Q: The target is a DUF4936 family protein from Roseateles: MTPGELYVYYKLRPEDGPTARAAFEAARGSAHIRLMQRVDEGQLLTWMEIYTASDTAFEPVIARAMQAFAQGGRHVERFAPLS

The starting antibody Fv, with its heavy chain (HC) and light chain (LC) each numbered sequentially, is: VH: EVQLQQSGPELVKPGASVKMSCKASGYTFTLYPMHWVKQKPGQGLEWIGYILPYDGDTKYNEKFKGKATLTSDKSSSTAYMELSSLTSEDSAVYYCARMVIDDYWGQGTLVTVSA VL: DIVMTQSPATLSVTPGDRVSLSCRASQSVYRALHWYRQKSHESPRLLIKYARKRASGIPSRFSGSGSGSDFTLSINSVEPEDVGVYYCQNFYKGTLTFGSGTKLEIK

The two are predicted to dock like this:
Amino acid sequence: MTPGELYVYYKLRPEDGPTARAAFEAARGSAHIRLMQRVDEGQLLTWMEIYTASDTAFEPVIARAMQAFAQGGRHVERFAPLS
Amino acid sequence: EVQLQQSGPELVKPGASVKMSCKASGYTFTLYPMHWVKQKPGQGLEWIGYILPYDGDTKYNEKFKGKATLTSDKSSSTAYMELSSLTSEDSAVYYCARMVIDDYWGQGTLVTVSA
Amino acid sequence: DIVMTQSPATLSVTPGDRVSLSCRASQSVYRALHWYRQKSHESPRLLIKYARKRASGIPSRFSGSGSGSDFTLSINSVEPEDVGVYYCQNFYKGTLTFGSGTKLEIK
């Protein structure tokens, strides 16, 4: 089975950005999970978490940490390299 | 259910070292930082540091660098703290805790440093 | 380093009183401020997280407010079981800090 990466996205209120960033960093620790913000945003921010295959076990931990900030759904997509 | 079970009380002499344990159950031990907190009798809470068992990453309060050493054993789901060069100032209850995301605390380990 | 100063140091009240406990951070921590209560001979217990959200199982008489550097824990109507020491706590960039504590007593 080819290892997969996770791409996880959700929306949050702009005023929560700094607090949510601190919560994300605390939950990921030294794991190699990237956090990206979509450019050209509307009234809510859209963040993307990117998990390498070796770090996908952290997704439930980070989901719990981000639950206080996420607006609407948390969308989880798994991708594998094309052969 | 999540449980953090700490080792029993320690009576030790000045200048010695002591190593205490915190055994975790009911969750995936490696994925959450384990924090350690000091409380001298009748006084407030003082953060010592944390260890992330996943890779052994540690962060210490500057006050406790050189005093405390945090380690863990993934196979036994146990975190450890060793205190070195003990003085009467080290007499306290020491807690392990999973904090910030969740709220789970051990029952505390009493360390008494006595000549 | 962030220093968190709590006031008052001790608060003596009558059951049914509305009380407010203050926590001031030496710099902005946004909403990354949490409140704990420690009863005598017990481990601390989380009451409020992220300044305003009650933790699971915490009675509605507890509420939190504030952001930035000035935070308040309110108890709408104090009950005898609320006796203990209350700590604010911040976790920022891997460093965790507790406030000095407020002892709540019943007259």

A: All structures and binding effects here are computed predictions, untested by experiment.

Q: What does the first trial, lysine in place of LC Tyr30, do?

A: Predicted binding is far weaker. The tyrosine rests against target Pro18, whereas the lysine variant has no reliable pose. A flexible, charged side chain is probably a poor cover for proline's nonpolar ring.

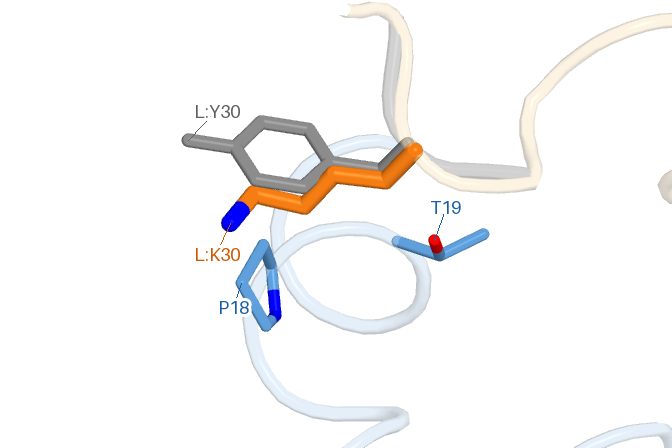
Lysine in place of LC Tyr30, overlaid on the earlier pose near target Pro18 and Thr19, with the old side chain gray, the new orange and the target blue. Throughout, dashed lines are the polar contacts of just the one model drawn; some don't hold up in repeat predictions, and the text doesn't count them.

Q: And valine in place of LC Tyr50?

A: It scores far below the starting design. The tyrosine spans target Thr19, Ala23 and Phe69, and without it no dependable pose emerges. Valine is hydrophobic but presumably too short to bridge them.

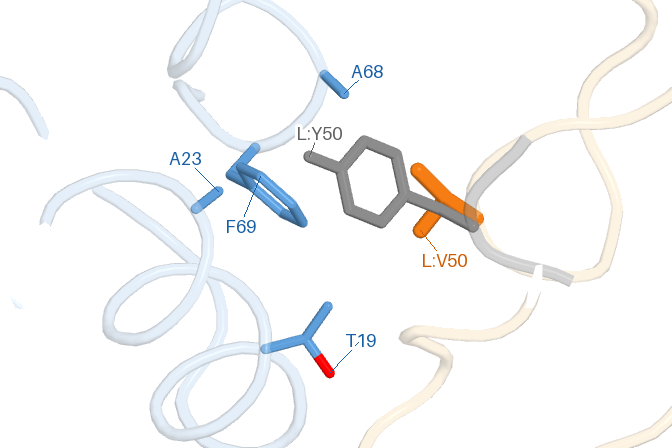
Valine in place of LC Tyr50, overlaid on the earlier pose near target Thr19, Ala23, Ala68 and Phe69.

Q: What about lysine in place of HC Leu31?

A: This is predicted to bind much more weakly. Leucine lies against target Ala57, Phe58 and Val61, a nonpolar helical patch. The variant's pose is uncertain, but that surface offers little to compensate a charge.

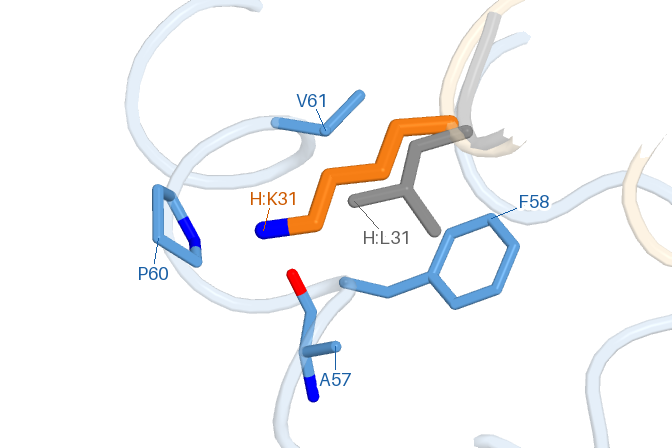
Lysine in place of HC Leu31, overlaid on the earlier pose near target Ala57, Phe58, Pro60 and Val61.

Q: How do glutamate in place of LC Ala55 and histidine in place of LC Phe91 fare together?

A: The pair scores above the starting design and becomes the running best. LC position 55 makes no lasting target contact either way, and histidine sits against target Ala26 as phenylalanine does. The contacts do not explain the gain, and neither substitution can be credited alone.

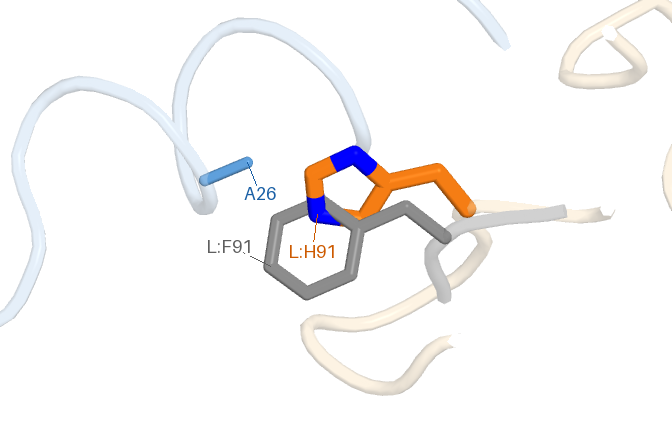
Histidine in place of LC Phe91, beside target Ala26.

Q: What happens with phenylalanine in place of HC Leu52?

A: It is predicted to bind more tightly, and joins the previous pair in the running best. Leucine only grazes target Arg28, Gly29, Ser30 and Phe58, while the ring packs against target Ala27, Arg28, Gly29 and Phe58. Nearby, HC Tyr54 gains contact with target Ala31 but loses a hydrogen bond to target Ser54's backbone, and HC Asp57 leaves target Ser30. Better filling of the space apparently outweighs those losses.

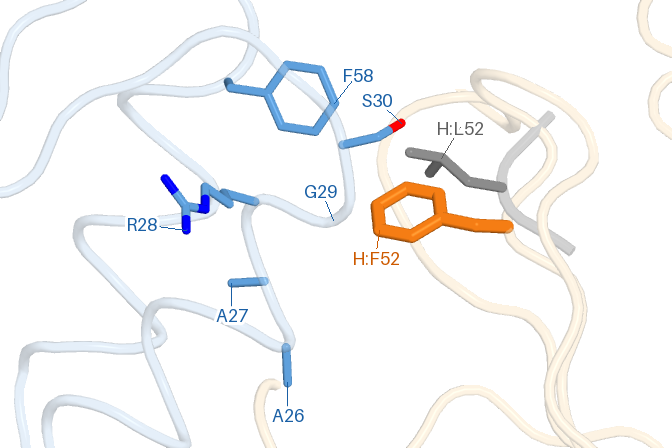
Phenylalanine in place of HC Leu52, beside target Ala26 through Ser30 and Phe58.

Q: And valine in place of HC Ile101, with asparagine in place of LC Gly94?

A: Predicted binding is weaker than for the running best. Valine keeps isoleucine's contacts with target Arg64 and Ala65, and neither residue at LC position 94 steadily touches the target. Valine may pack less fully, but this trial cannot separate the substitutions.

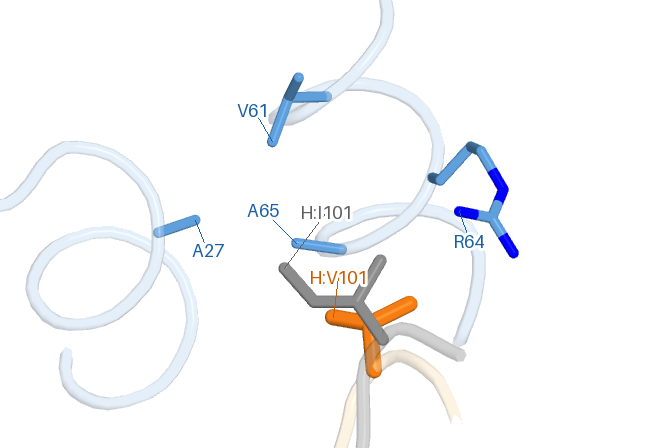
Valine in place of HC Ile101, near target Ala27, Val61, Arg64 and Ala65.

Q: What does threonine in place of HC Leu31 do?

A: It scores below the running best. Threonine retains target Phe58 but loses Ala57 and Val61, and HC Tyr54 comes away from target Ala31. Together with the lysine result, this suggests the patch needs a nonpolar side chain with leucine's reach.

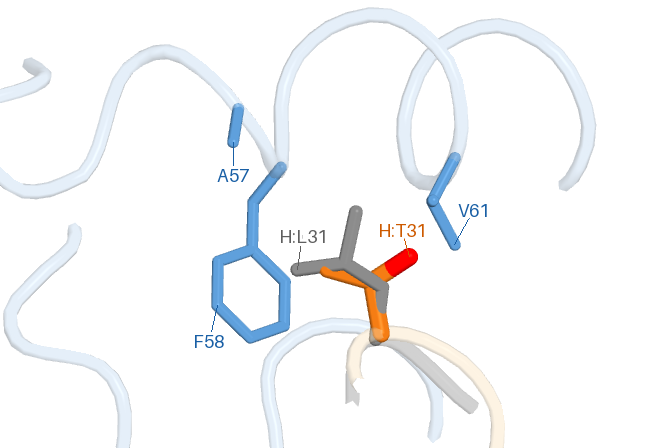
Threonine in place of HC Leu31, beside target Ala57, Phe58 and Val61.

Q: How about isoleucine in place of HC Thr30, with methionine in place of HC Tyr32?

A: The combination is predicted to bind worse. HC position 30 only brushes target Phe58 either way. Methionine keeps the contact with target Val61 but loses tyrosine's hydrogen bond to target Arg64, while HC Ile101 picks up target Ala27. Losing the tyrosine may matter, though either substitution could be responsible.

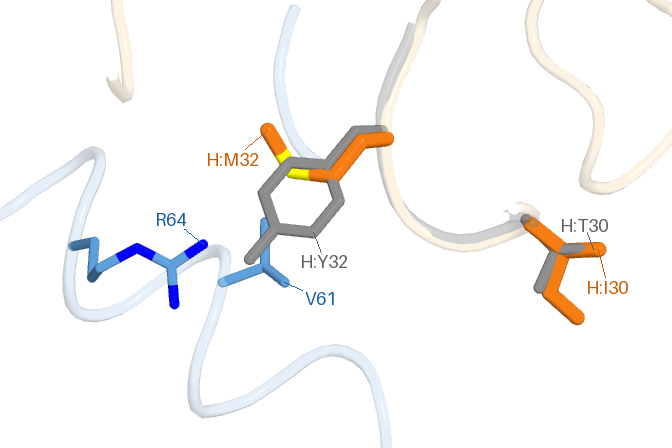
Methionine in place of HC Tyr32 and isoleucine in place of HC Thr30, near target Val61 and Arg64.

Q: And phenylalanine in place of LC Arg31?

A: Predicted binding is much weaker. Phenylalanine preserves the packing and backbone hydrogen bond with target Thr19 and removes a like-charge approach to target Arg13, but gives up the salt bridge to target Asp16. The pose shifts, taking HC Tyr32 and HC Arg98 away from target Arg64. The salt bridge plausibly anchors the arrangement.

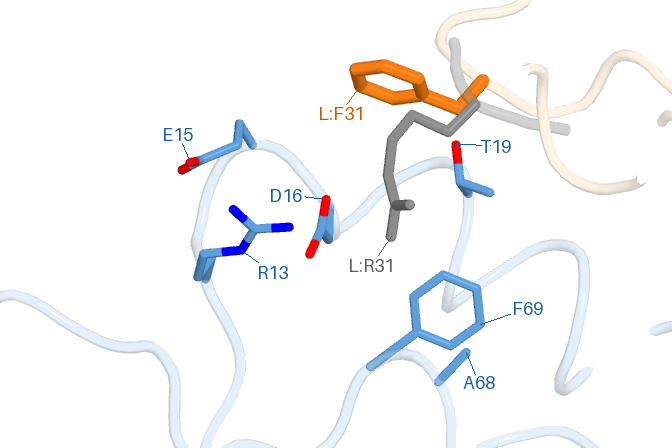
Phenylalanine in place of LC Arg31, near target Arg13, Asp16 and Thr19.

Q: What about valine in place of LC Tyr30?

A: It scores below the running best. Valine touches target Thr19 as well as Pro18, and HC Ile101 gains target Ala27, but LC Tyr50 loses its contact with target Ala68. Since lysine also falls short, a broad ring may suit the proline best.

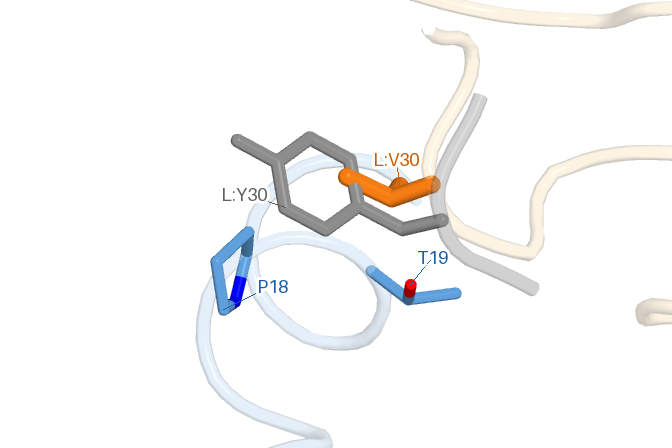
Valine in place of LC Tyr30, beside target Pro18 and Thr19.

Q: What does asparagine in place of LC Gly94 do alone?

A: It scores about level with the running best and is not kept. Neither residue holds a target contact. This points to valine in place of HC Ile101 as the likely cause of the earlier pair's decline.

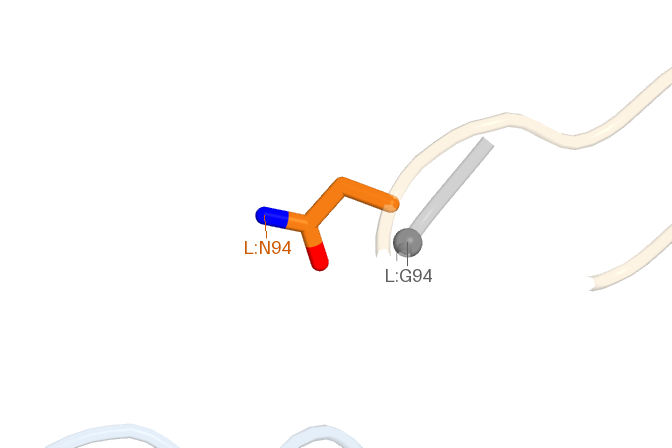
Asparagine in place of LC Gly94, with no target residue close enough to draw.

Q: And glutamine in place of HC Tyr54, with arginine in place of LC Lys53?

A: Together they are predicted to bind far worse, and no trustworthy pose remains. The tyrosine packs against target Ala31 and Phe58 and hydrogen-bonds to target Asp55, while the lysine merely skims target Gln67 and Ala68. Tyrosine has more to lose, but this trial does not isolate it.

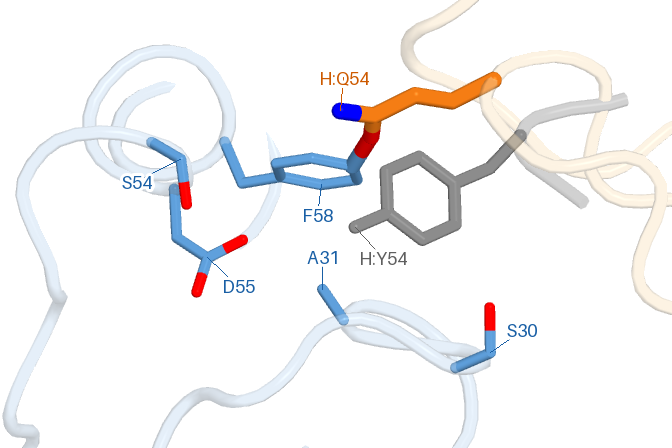
Glutamine in place of HC Tyr54, near target Ala31, Asp55 and Phe58.

Q: How does arginine in place of LC Lys53 fare with leucine in place of LC Tyr92?

A: That variant is predicted to bind more weakly. Arginine settles against target Ala68 and HC Ile101 gains target Ala27, but leucine hardly reaches target Ala22, which the tyrosine covers. That loss may outweigh the gains.

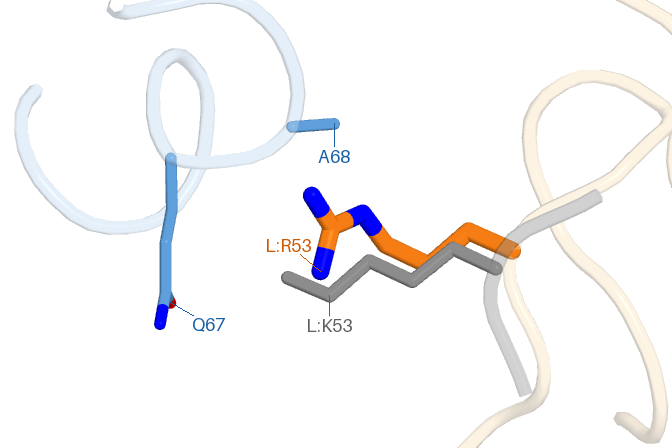
Arginine in place of LC Lys53, beside target Gln67 and Ala68.

Q: What about threonine in place of HC Phe52, with methionine in place of LC Ala32?

A: The pair scores below the running best. Threonine loses all the ring's steady contacts. Methionine packs against target Thr19, Ala22 and Ala23, where alanine just grazes Thr19. Elsewhere, LC Lys53 gains target Ala68, LC Tyr50 loses target Thr19, and HC Tyr54 loses target Ala31. Removing the ring is a plausible cause, given its earlier benefit, but methionine's own effect is unknown.

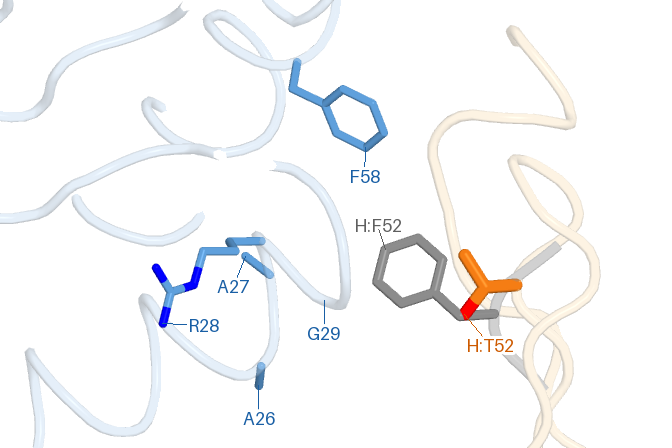
Threonine in place of HC Phe52, near target Ala26 through Gly29 and Phe58.

Q: And arginine in place of LC Lys53 alone?

A: Predicted binding is essentially unchanged, so the running best stands. Arginine adds packing against target Ala68, while target Arg64 loses both its hydrogen bond to HC Tyr32 and its like-charge neighbor HC Arg98. The earlier declines therefore probably trace to replacing HC Tyr54 and LC Tyr92.

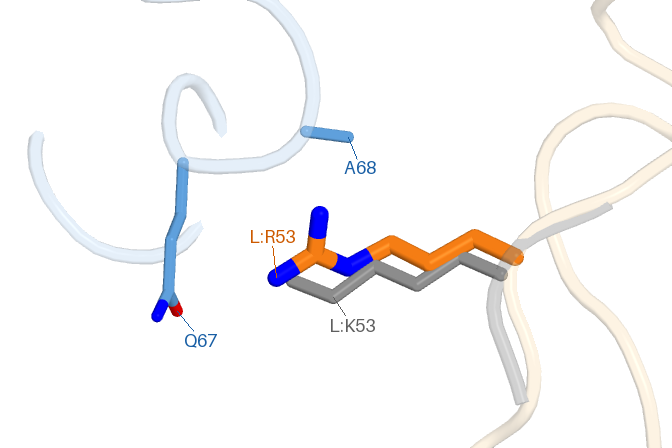
Arginine in place of LC Lys53, beside target Gln67 and Ala68.

Q: Which design is best overall?

A: The one with phenylalanine in place of HC Leu52, glutamate in place of LC Ala55 and histidine in place of LC Phe91. It is predicted to bind far better than the start, with moderate confidence in the modeled interface. Its sequence is: VH: EVQLQQSGPELVKPGASVKMSCKASGYTFTLYPMHWVKQKPGQGLEWIGYIFPYDGDTKYNEKFKGKATLTSDKSSSTAYMELSSLTSEDSAVYYCARMVIDDYWGQGTLVTVSA VL: DIVMTQSPATLSVTPGDRVSLSCRASQSVYRALHWYRQKSHESPRLLIKYARKRESGIPSRFSGSGSGSDFTLSINSVEPEDVGVYYCQNHYKGTLTFGSGTKLEIK

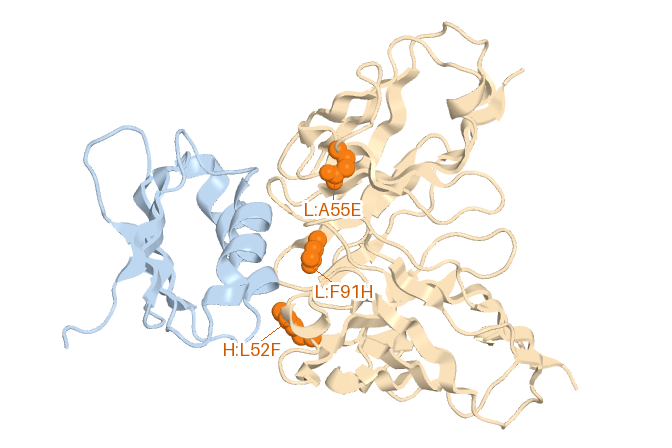
The final complex, with the target pale blue, the binder pale orange and the side chains that differ from the start as orange spheres.

Q: What does this target want from a binder?

A: The predictions favor broad coverage of its nonpolar surface, with a few polar anchors. Around target Phe58, that means leucine at HC 31, phenylalanine at HC 52 and probably tyrosine at HC 54, whose hydroxyl reaches target Asp55. Isoleucine seems preferable to valine at HC 101, against target Arg64 and Ala65.

They also favor tyrosine at LC 30 over target Pro18, at LC 50 beside target Thr19 and Phe69, and probably at LC 92 against target Ala22. Arginine at LC 31 pairs with target Asp16. HC Asp102 forms a salt bridge with target Arg64, although no trial probes it.

LC 53 tolerates arginine and LC 94 tolerates asparagine, without predicted gain. The predictions disfavor lysine on the nonpolar patches, smaller side chains at the main packing positions, and trading the target Asp16 salt bridge for hydrophobic bulk.